The target is a helix-turn-helix transcriptional regulator.

Target sequence: MTIGMRIRQIRKEKKITQEELAKNLGFSGSSAISYIENGQRKLNADKIPKLAECLGVNIEEIFLNKSRQNDDNN

Starting nanobody, numbered sequentially along the chain: EVQLVESGGGLVQPGRSLTLSCAASGFYFEIISAGWYRQAPGKQRELVAAILDDYELEADSVKGRFTISRDNAKNSIYLQMNSLRPEDTALYYCAAADAVGGRPASYWGQGTQVTVSS

Predicted starting complex, target first:
Amino acid sequence: MTIGMRIRQIRKEKKITQEELAKNLGFSGSSAISYIENGQRKLNADKIPKLAECLGVNIEEIFLNKSRQNDDNN
Amino acid sequence: EVQLVESGGGLVQPGRSLTLSCAASGFYFEIISAGWYRQAPGKQRELVAAILDDYELEADSVKGRFTISRDNAKNSIYLQMNSLRPEDTALYYCAAADAVGGRPASYWGQGTQVTVSS
Repeated sequence: MTIGMRIRQIRKEKKITQEELAKNLGFSGSSAISYIENGQRKLNADKIPKLAECLGVNIEEIFLNKSRQNDDNN
Repeated sequence: EVQLVESGGGLVQPGRSLTLSCAASGFYFEIISAGWYRQAPGKQRELVAAILDDYELEADSVKGRFTISRDNAKNSIYLQMNSLRPEDTALYYCAAADAVGGRPASYWGQGTQVTVSS
């Protein structure tokens, strides 16, 4: 799984359009997001924190699924 | 049965280094995303470092001191911990997800204790 495939998965789950995500990340159009999601364009690592914010998830959720946090905290 | 087995924890003096290892056993799959978490008594579990594709993430509290790495041939990840401090004392957990194109799965180890004390 590439980071682009993970971004697409989360974006679709949150019902966020590529155009909306591109705008919030400061890209000029939705094609930038499409290229990133397809692996045709590399996302600058410095944008990952803002990406997480725009998707409404923690950075952890981009790298790993949510997990047994509640079970482990007991 | 898939298991993650952590090793390399122990008691060390401040300023020293440790390397944690985590190996998957019982089932082999391509590890594409993986990470290390830690939990100190009375605190929430926190992400320490993660790796996905060619991207690495380090928590601010360990930035510049800890390095995550992956060896897909061994189904293993590592955490190199340098310049250890007493506040790094915690139970360290390995987590990993496979390269399944649908629903990512998370696997967790039982944890390895790291104690930094003089």

All structures and changes in binding described here are predictions, not measurements.

## Variant 1

What happens when the binder takes I32S in CDR1, with P104Y and S106T in CDR3?

Result: The swaps are predicted to boost binding, and this becomes the working design. Where proline rested on target N65, Y104 lies against target M1, and its backbone hydrogen-bonds to target R68. Binder T106 and D53 gain hydrogen bonds to the target backbone at N65 and I3, respectively, while S32 grazes M1. These gains may outweigh the bond lost between binder Y37 and target E60.

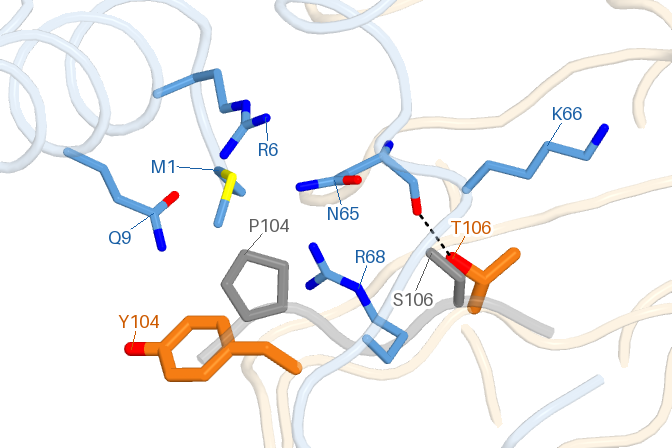
P104Y and S106T near target M1, N65 and R68, with old side chains gray, new ones orange and target residues blue. Only one of the repeated predictions is pictured each time, with dashes for its possible hydrogen bonds; some don't hold up in repeat predictions, and the text doesn't count them.

## Variant 2

How does the design respond to L52M in CDR2 and A105I in CDR3?

Result: It ranks better, and both swaps are kept. Like leucine, M52 sits against target I3, R6 and F63, while I105 only brushes target R68. Binder S32 gains a hydrogen bond to the backbone of target M1, and binder S33 and A95 settle onto target F63 and L64, respectively. Flexible methionine may ease the fit, though neither swap is tested alone.

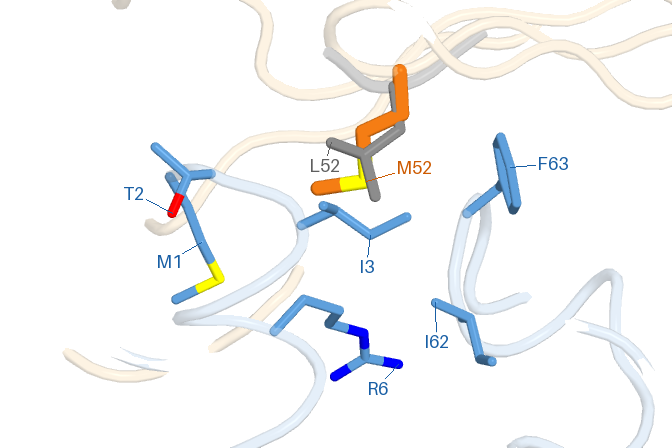
L52M beside target I3, R6 and F63.

## Variant 3

What do two leucines, S33L in CDR1 and I51L in CDR2, do?

Result: The variant ranks far worse than the working design and cannot be placed reliably on the target. Binder S33 had nestled against target F63 and bonded to its backbone, whereas I51 hardly reached it. Leucine may be too bulky for position 33.

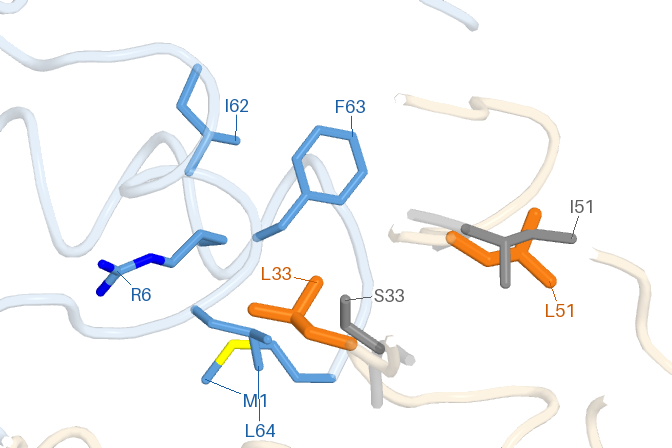
S33L and I51L with target I62, F63 and L64.

## Variant 4

And two valines, A50V in CDR2 and Y104V in CDR3?

Result: Predicted binding diminishes sharply. V50 still meets target F63. V104 touches target M1 and N65, but lacks tyrosine's contacts with R6 and F63 and its bond to the F63 backbone. The binder shifts, and its S32 leaves target M1. Valine is probably too short to span the surface the ring covered.

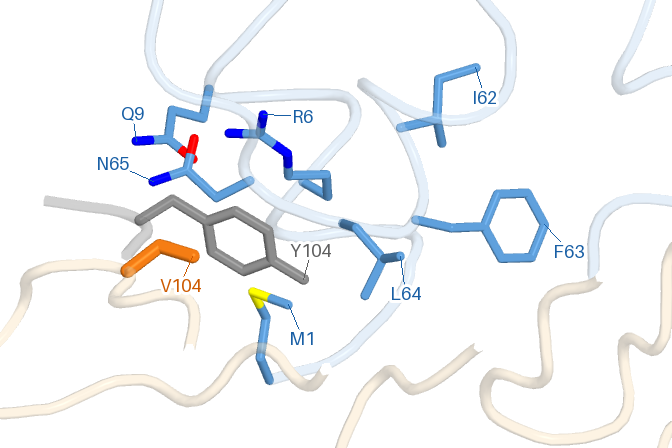
Y104V among target M1, R6, F63 and N65.

## Variant 5

How do the polar swaps S33N in CDR1 and L57H in CDR2 fare?

Result: Together they rank worse. N33 keeps the bond to the target's F63 backbone, and H57 still contacts target I59 and F63, but the binder moves and its S32 loses target M1. Binder R103 gains a salt bridge to target E13 while nearing the like-charged target R6. Histidine may also suit this nonpolar patch less well than leucine.

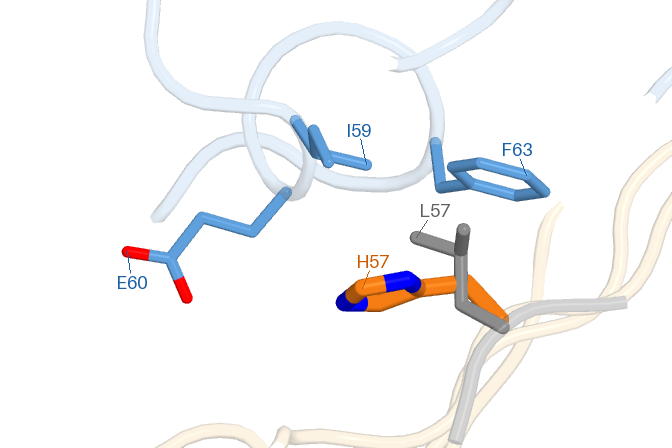
L57H beside target I59, E60 and F63.

## Variant 6

What follows from S32D in CDR1 and M52F in CDR2?

Result: The ranking is far worse, and no dependable bound structure emerges. Binder S32 had bonded to target M1, and M52 had fitted against target I3, R6 and F63. A new charge at the first site or a rigid ring at the second could be responsible.

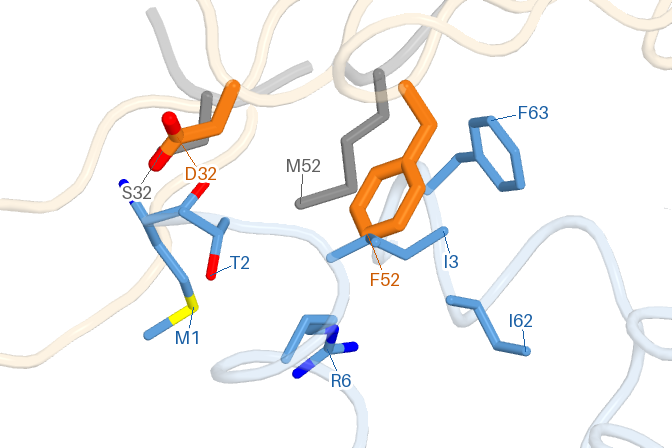
M52F and S32D, laid onto the working design's pose, near target M1, I3, R6 and F63.

## Variant 7

Where do S32G in CDR1, L57Y in CDR2 and Y104H in CDR3 leave the design?

Result: They are predicted to diminish binding. G32 loses serine's bond to target M1, although binder I31 forms a backbone bond there. H104 reaches target M1, R6 and N65 but gives up F63, while Y57 retains leucine's partners. Reduced coverage of target F63 is a plausible cost.

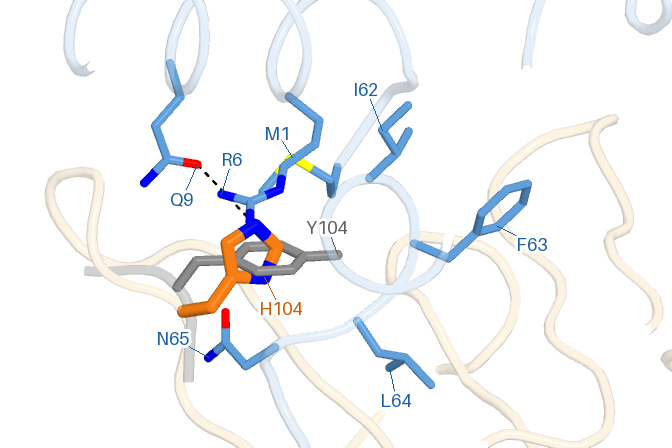
Y104H near target M1, R6, F63 and N65.

## Variant 8

What if L57F in CDR2 accompanies A97L and Y104E in CDR3?

Result: This combination ranks worse. F57 stays on target I59 and F63, and L97 makes only glancing contact. E104 bonds through its backbone to target N65 but loses tyrosine's packing against target M1, R6 and F63. A charged side chain seems a poor substitute for the broad ring, even with the target's arginine nearby.

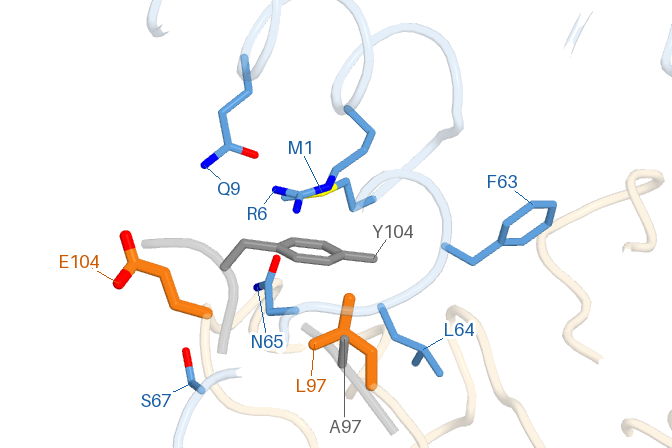
Y104E and A97L with target R6, F63, L64 and N65.

## Variant 9

How does L57Y in CDR2 do when paired with A34F in CDR1?

Result: Binding is predicted to diminish. Y57 again meets target I59 and F63, while F34 finds no lasting partner. Binder A97 and Y104 gain contact with target L64, and binder S33 stops packing against target F63. These mixed changes do not clearly explain the outcome.

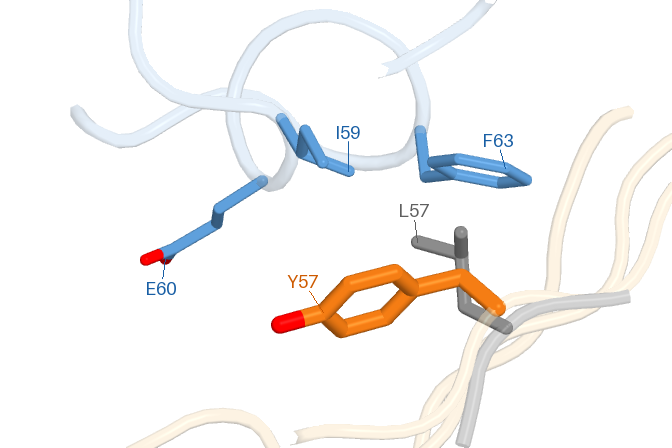
L57Y beside target I59, E60 and F63.

## Variant 10

What is the effect of S32K in CDR1 with G102F in CDR3?

Result: The pair ranks far worse. K32 loses serine's hydrogen bond and close fit to target M1, while F102, like glycine, only skims target Q9. The lost bond may matter, as may glycine's flexibility in the loop, but the contacts alone hardly account for so large a drop.

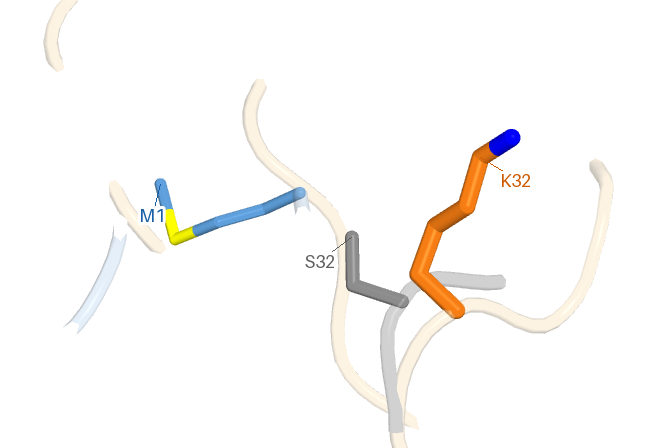
S32K next to target M1.

## Variant 11

What happens if S32I restores the original CDR1 residue while CDR3 takes T106D?

Result: The variant ranks worse than the working design. I32 lacks the bond to the target's M1 backbone, and D106 gives up threonine's packing against target L64 and N65 and its bond to N65. Binder Y104 also loses its bond to target F63. The pattern suggests that bonds to the target backbone help seat the binder.

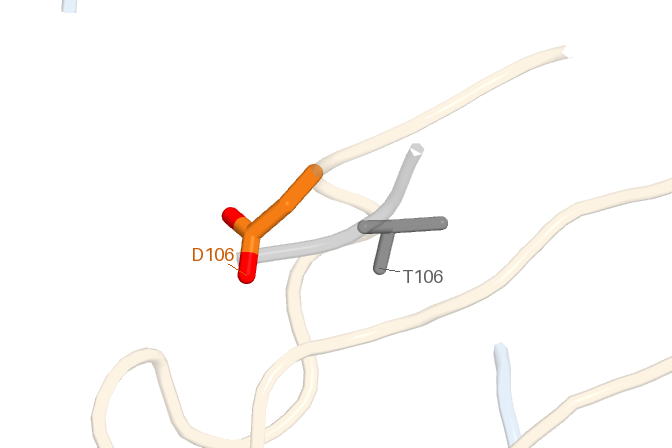
T106D, with the old binder laid onto the new pose and no target residue close enough to draw.

## Variant 12

What comes of S33G in CDR1 and D98Q in CDR3?

Result: Predicted binding gets a boost, and both swaps join the working design. G33 gives up serine's hydrogen bond and packing at target F63, yet binder Y104 gains contact with target L64. Position 98 has no stable target contact before or after. Extra room at 33 or the removal of a charge at 98 could help; the contacts do not settle which.

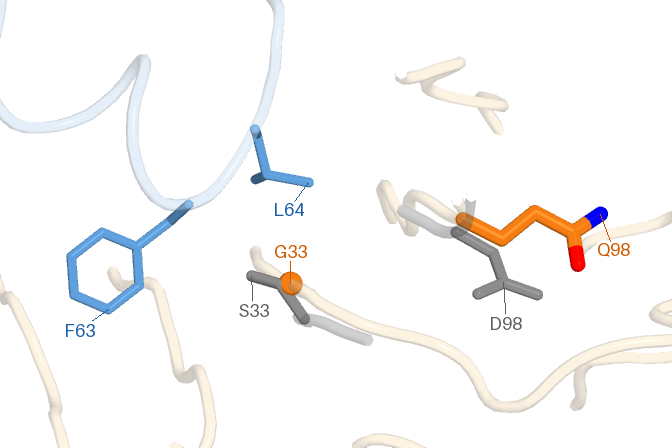
S33G and D98Q with target F63 and L64.

## Variant 13

How do three nonpolar swaps fare: S32L in CDR1, D54I in CDR2 and Y107F in CDR3?

Result: They rank worse than the updated working design. I54 gains packing against target K42, and F107 brushes target N70. L32 still touches target M1 but without the hydrogen bond, and binder D53 loses its hold on target I3. The added nonpolar contact apparently does not repay those losses.

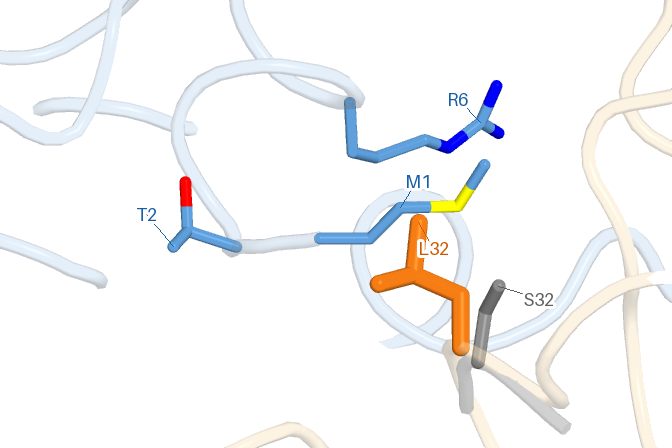
S32L near target M1, T2 and R6.

## Variant 14

What about A34W in CDR1, with D53S and Y55W in CDR2?

Result: The swaps are predicted to diminish binding greatly, leaving the binder's placement uncertain. Binder Y55 had lain among target I3, L43, A45, I48 and F63, bonding to the L43 backbone, while D53 had bonded to target I3. Either tryptophan may crowd its surroundings, and serine may be too short to replace aspartate.

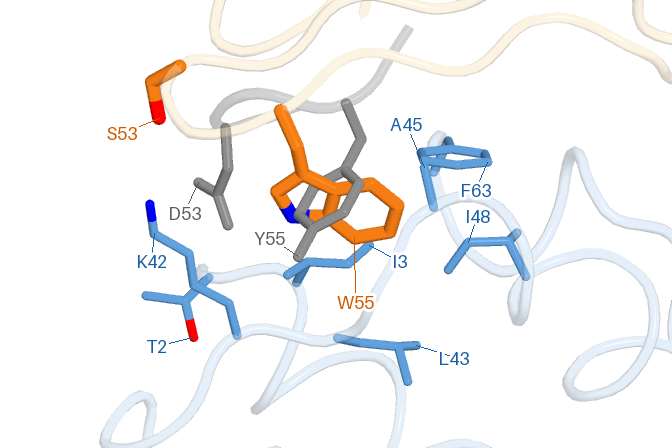
Y55W and D53S among target T2, I3, L43, I48 and F63.

## Variant 15

How does the binder handle S32D and G33I in CDR1, plus T106G in CDR3?

Result: It ranks far worse, with no trustworthy model of the complex. The swaps replace the residues that bonded to the target backbone at M1 and N65. They also put a branched side chain near target F63 and L64, where space may be tight.

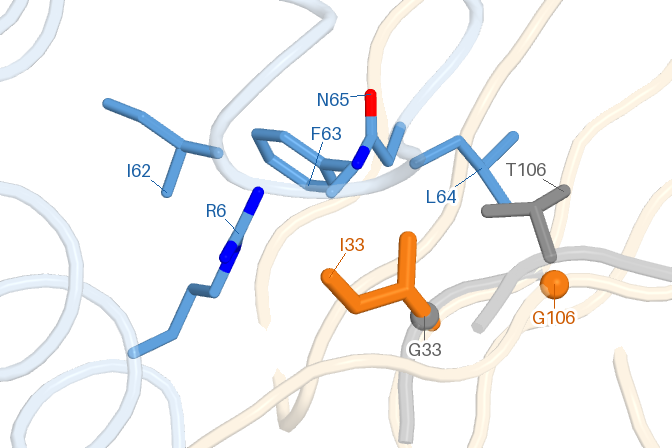
T106G and G33I, laid onto the working design's pose, near target F63, L64 and N65.

## Variant 16

What do S32L in CDR1, Y55V in CDR2 and G101R in CDR3 produce?

Result: Predicted binding diminishes steeply. V55 keeps contact with target I3, A45, I48 and F63 but loses both packing and the hydrogen bond at L43. L32 lacks the bond to target M1, and R101 finds no steady partner. Nonpolar contact alone appears insufficient at 32 and 55.

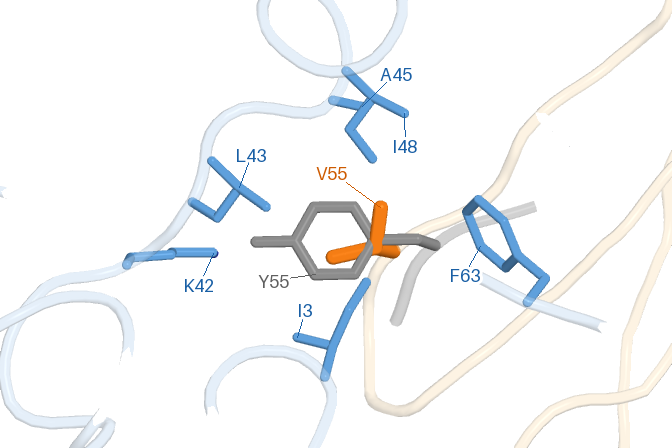
Y55V among target I3, L43, A45, I48 and F63.

## What the target wants

The best design is variant 12, which carries I32S, S33G, L52M, D98Q, P104Y, A105I and S106T. It ranks far better than the start, and its interface is predicted with moderate confidence.

Final sequence: EVQLVESGGGLVQPGRSLTLSCAASGFYFEISGAGWYRQAPGKQRELVAAIMDDYELEADSVKGRFTISRDNAKNSIYLQMNSLRPEDTALYYCAAAQAVGGRYITYWGQGTQVTVSS

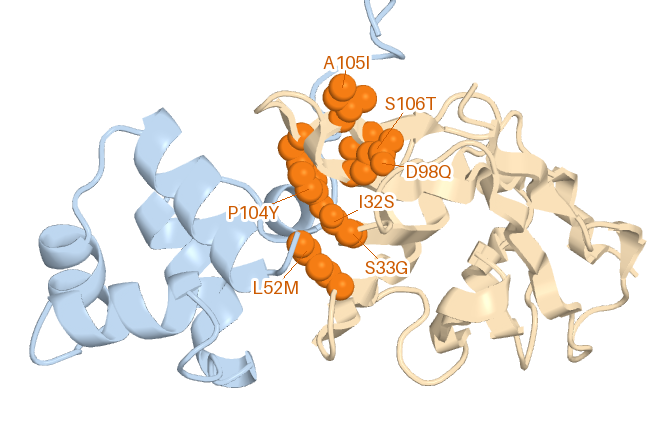
The final complex, with the target pale blue, the binder pale orange and side chains that differ from the start as orange spheres.

The predictions favor a nonpolar cradle around target F63, extending to I3, I59 and L64. The binder builds it from small A50, flexible M52, aliphatic L57 and the rings of Y55 and Y104. They also favor hydrogen bonds to the target backbone: from binder S32 to M1, D53 to I3, Y55 to L43, Y104 to F63 and T106 to N65. That points to short polar side chains at 32, 53 and 106, and to tyrosines, which both pack and bond, at 55 and 104.

The predictions disfavor variants that replace serine at 32, add bulk at 33 or 34, put a ring at 52 or 57, or give up either tyrosine. Because every variant combines swaps, each of these preferences remains an inference.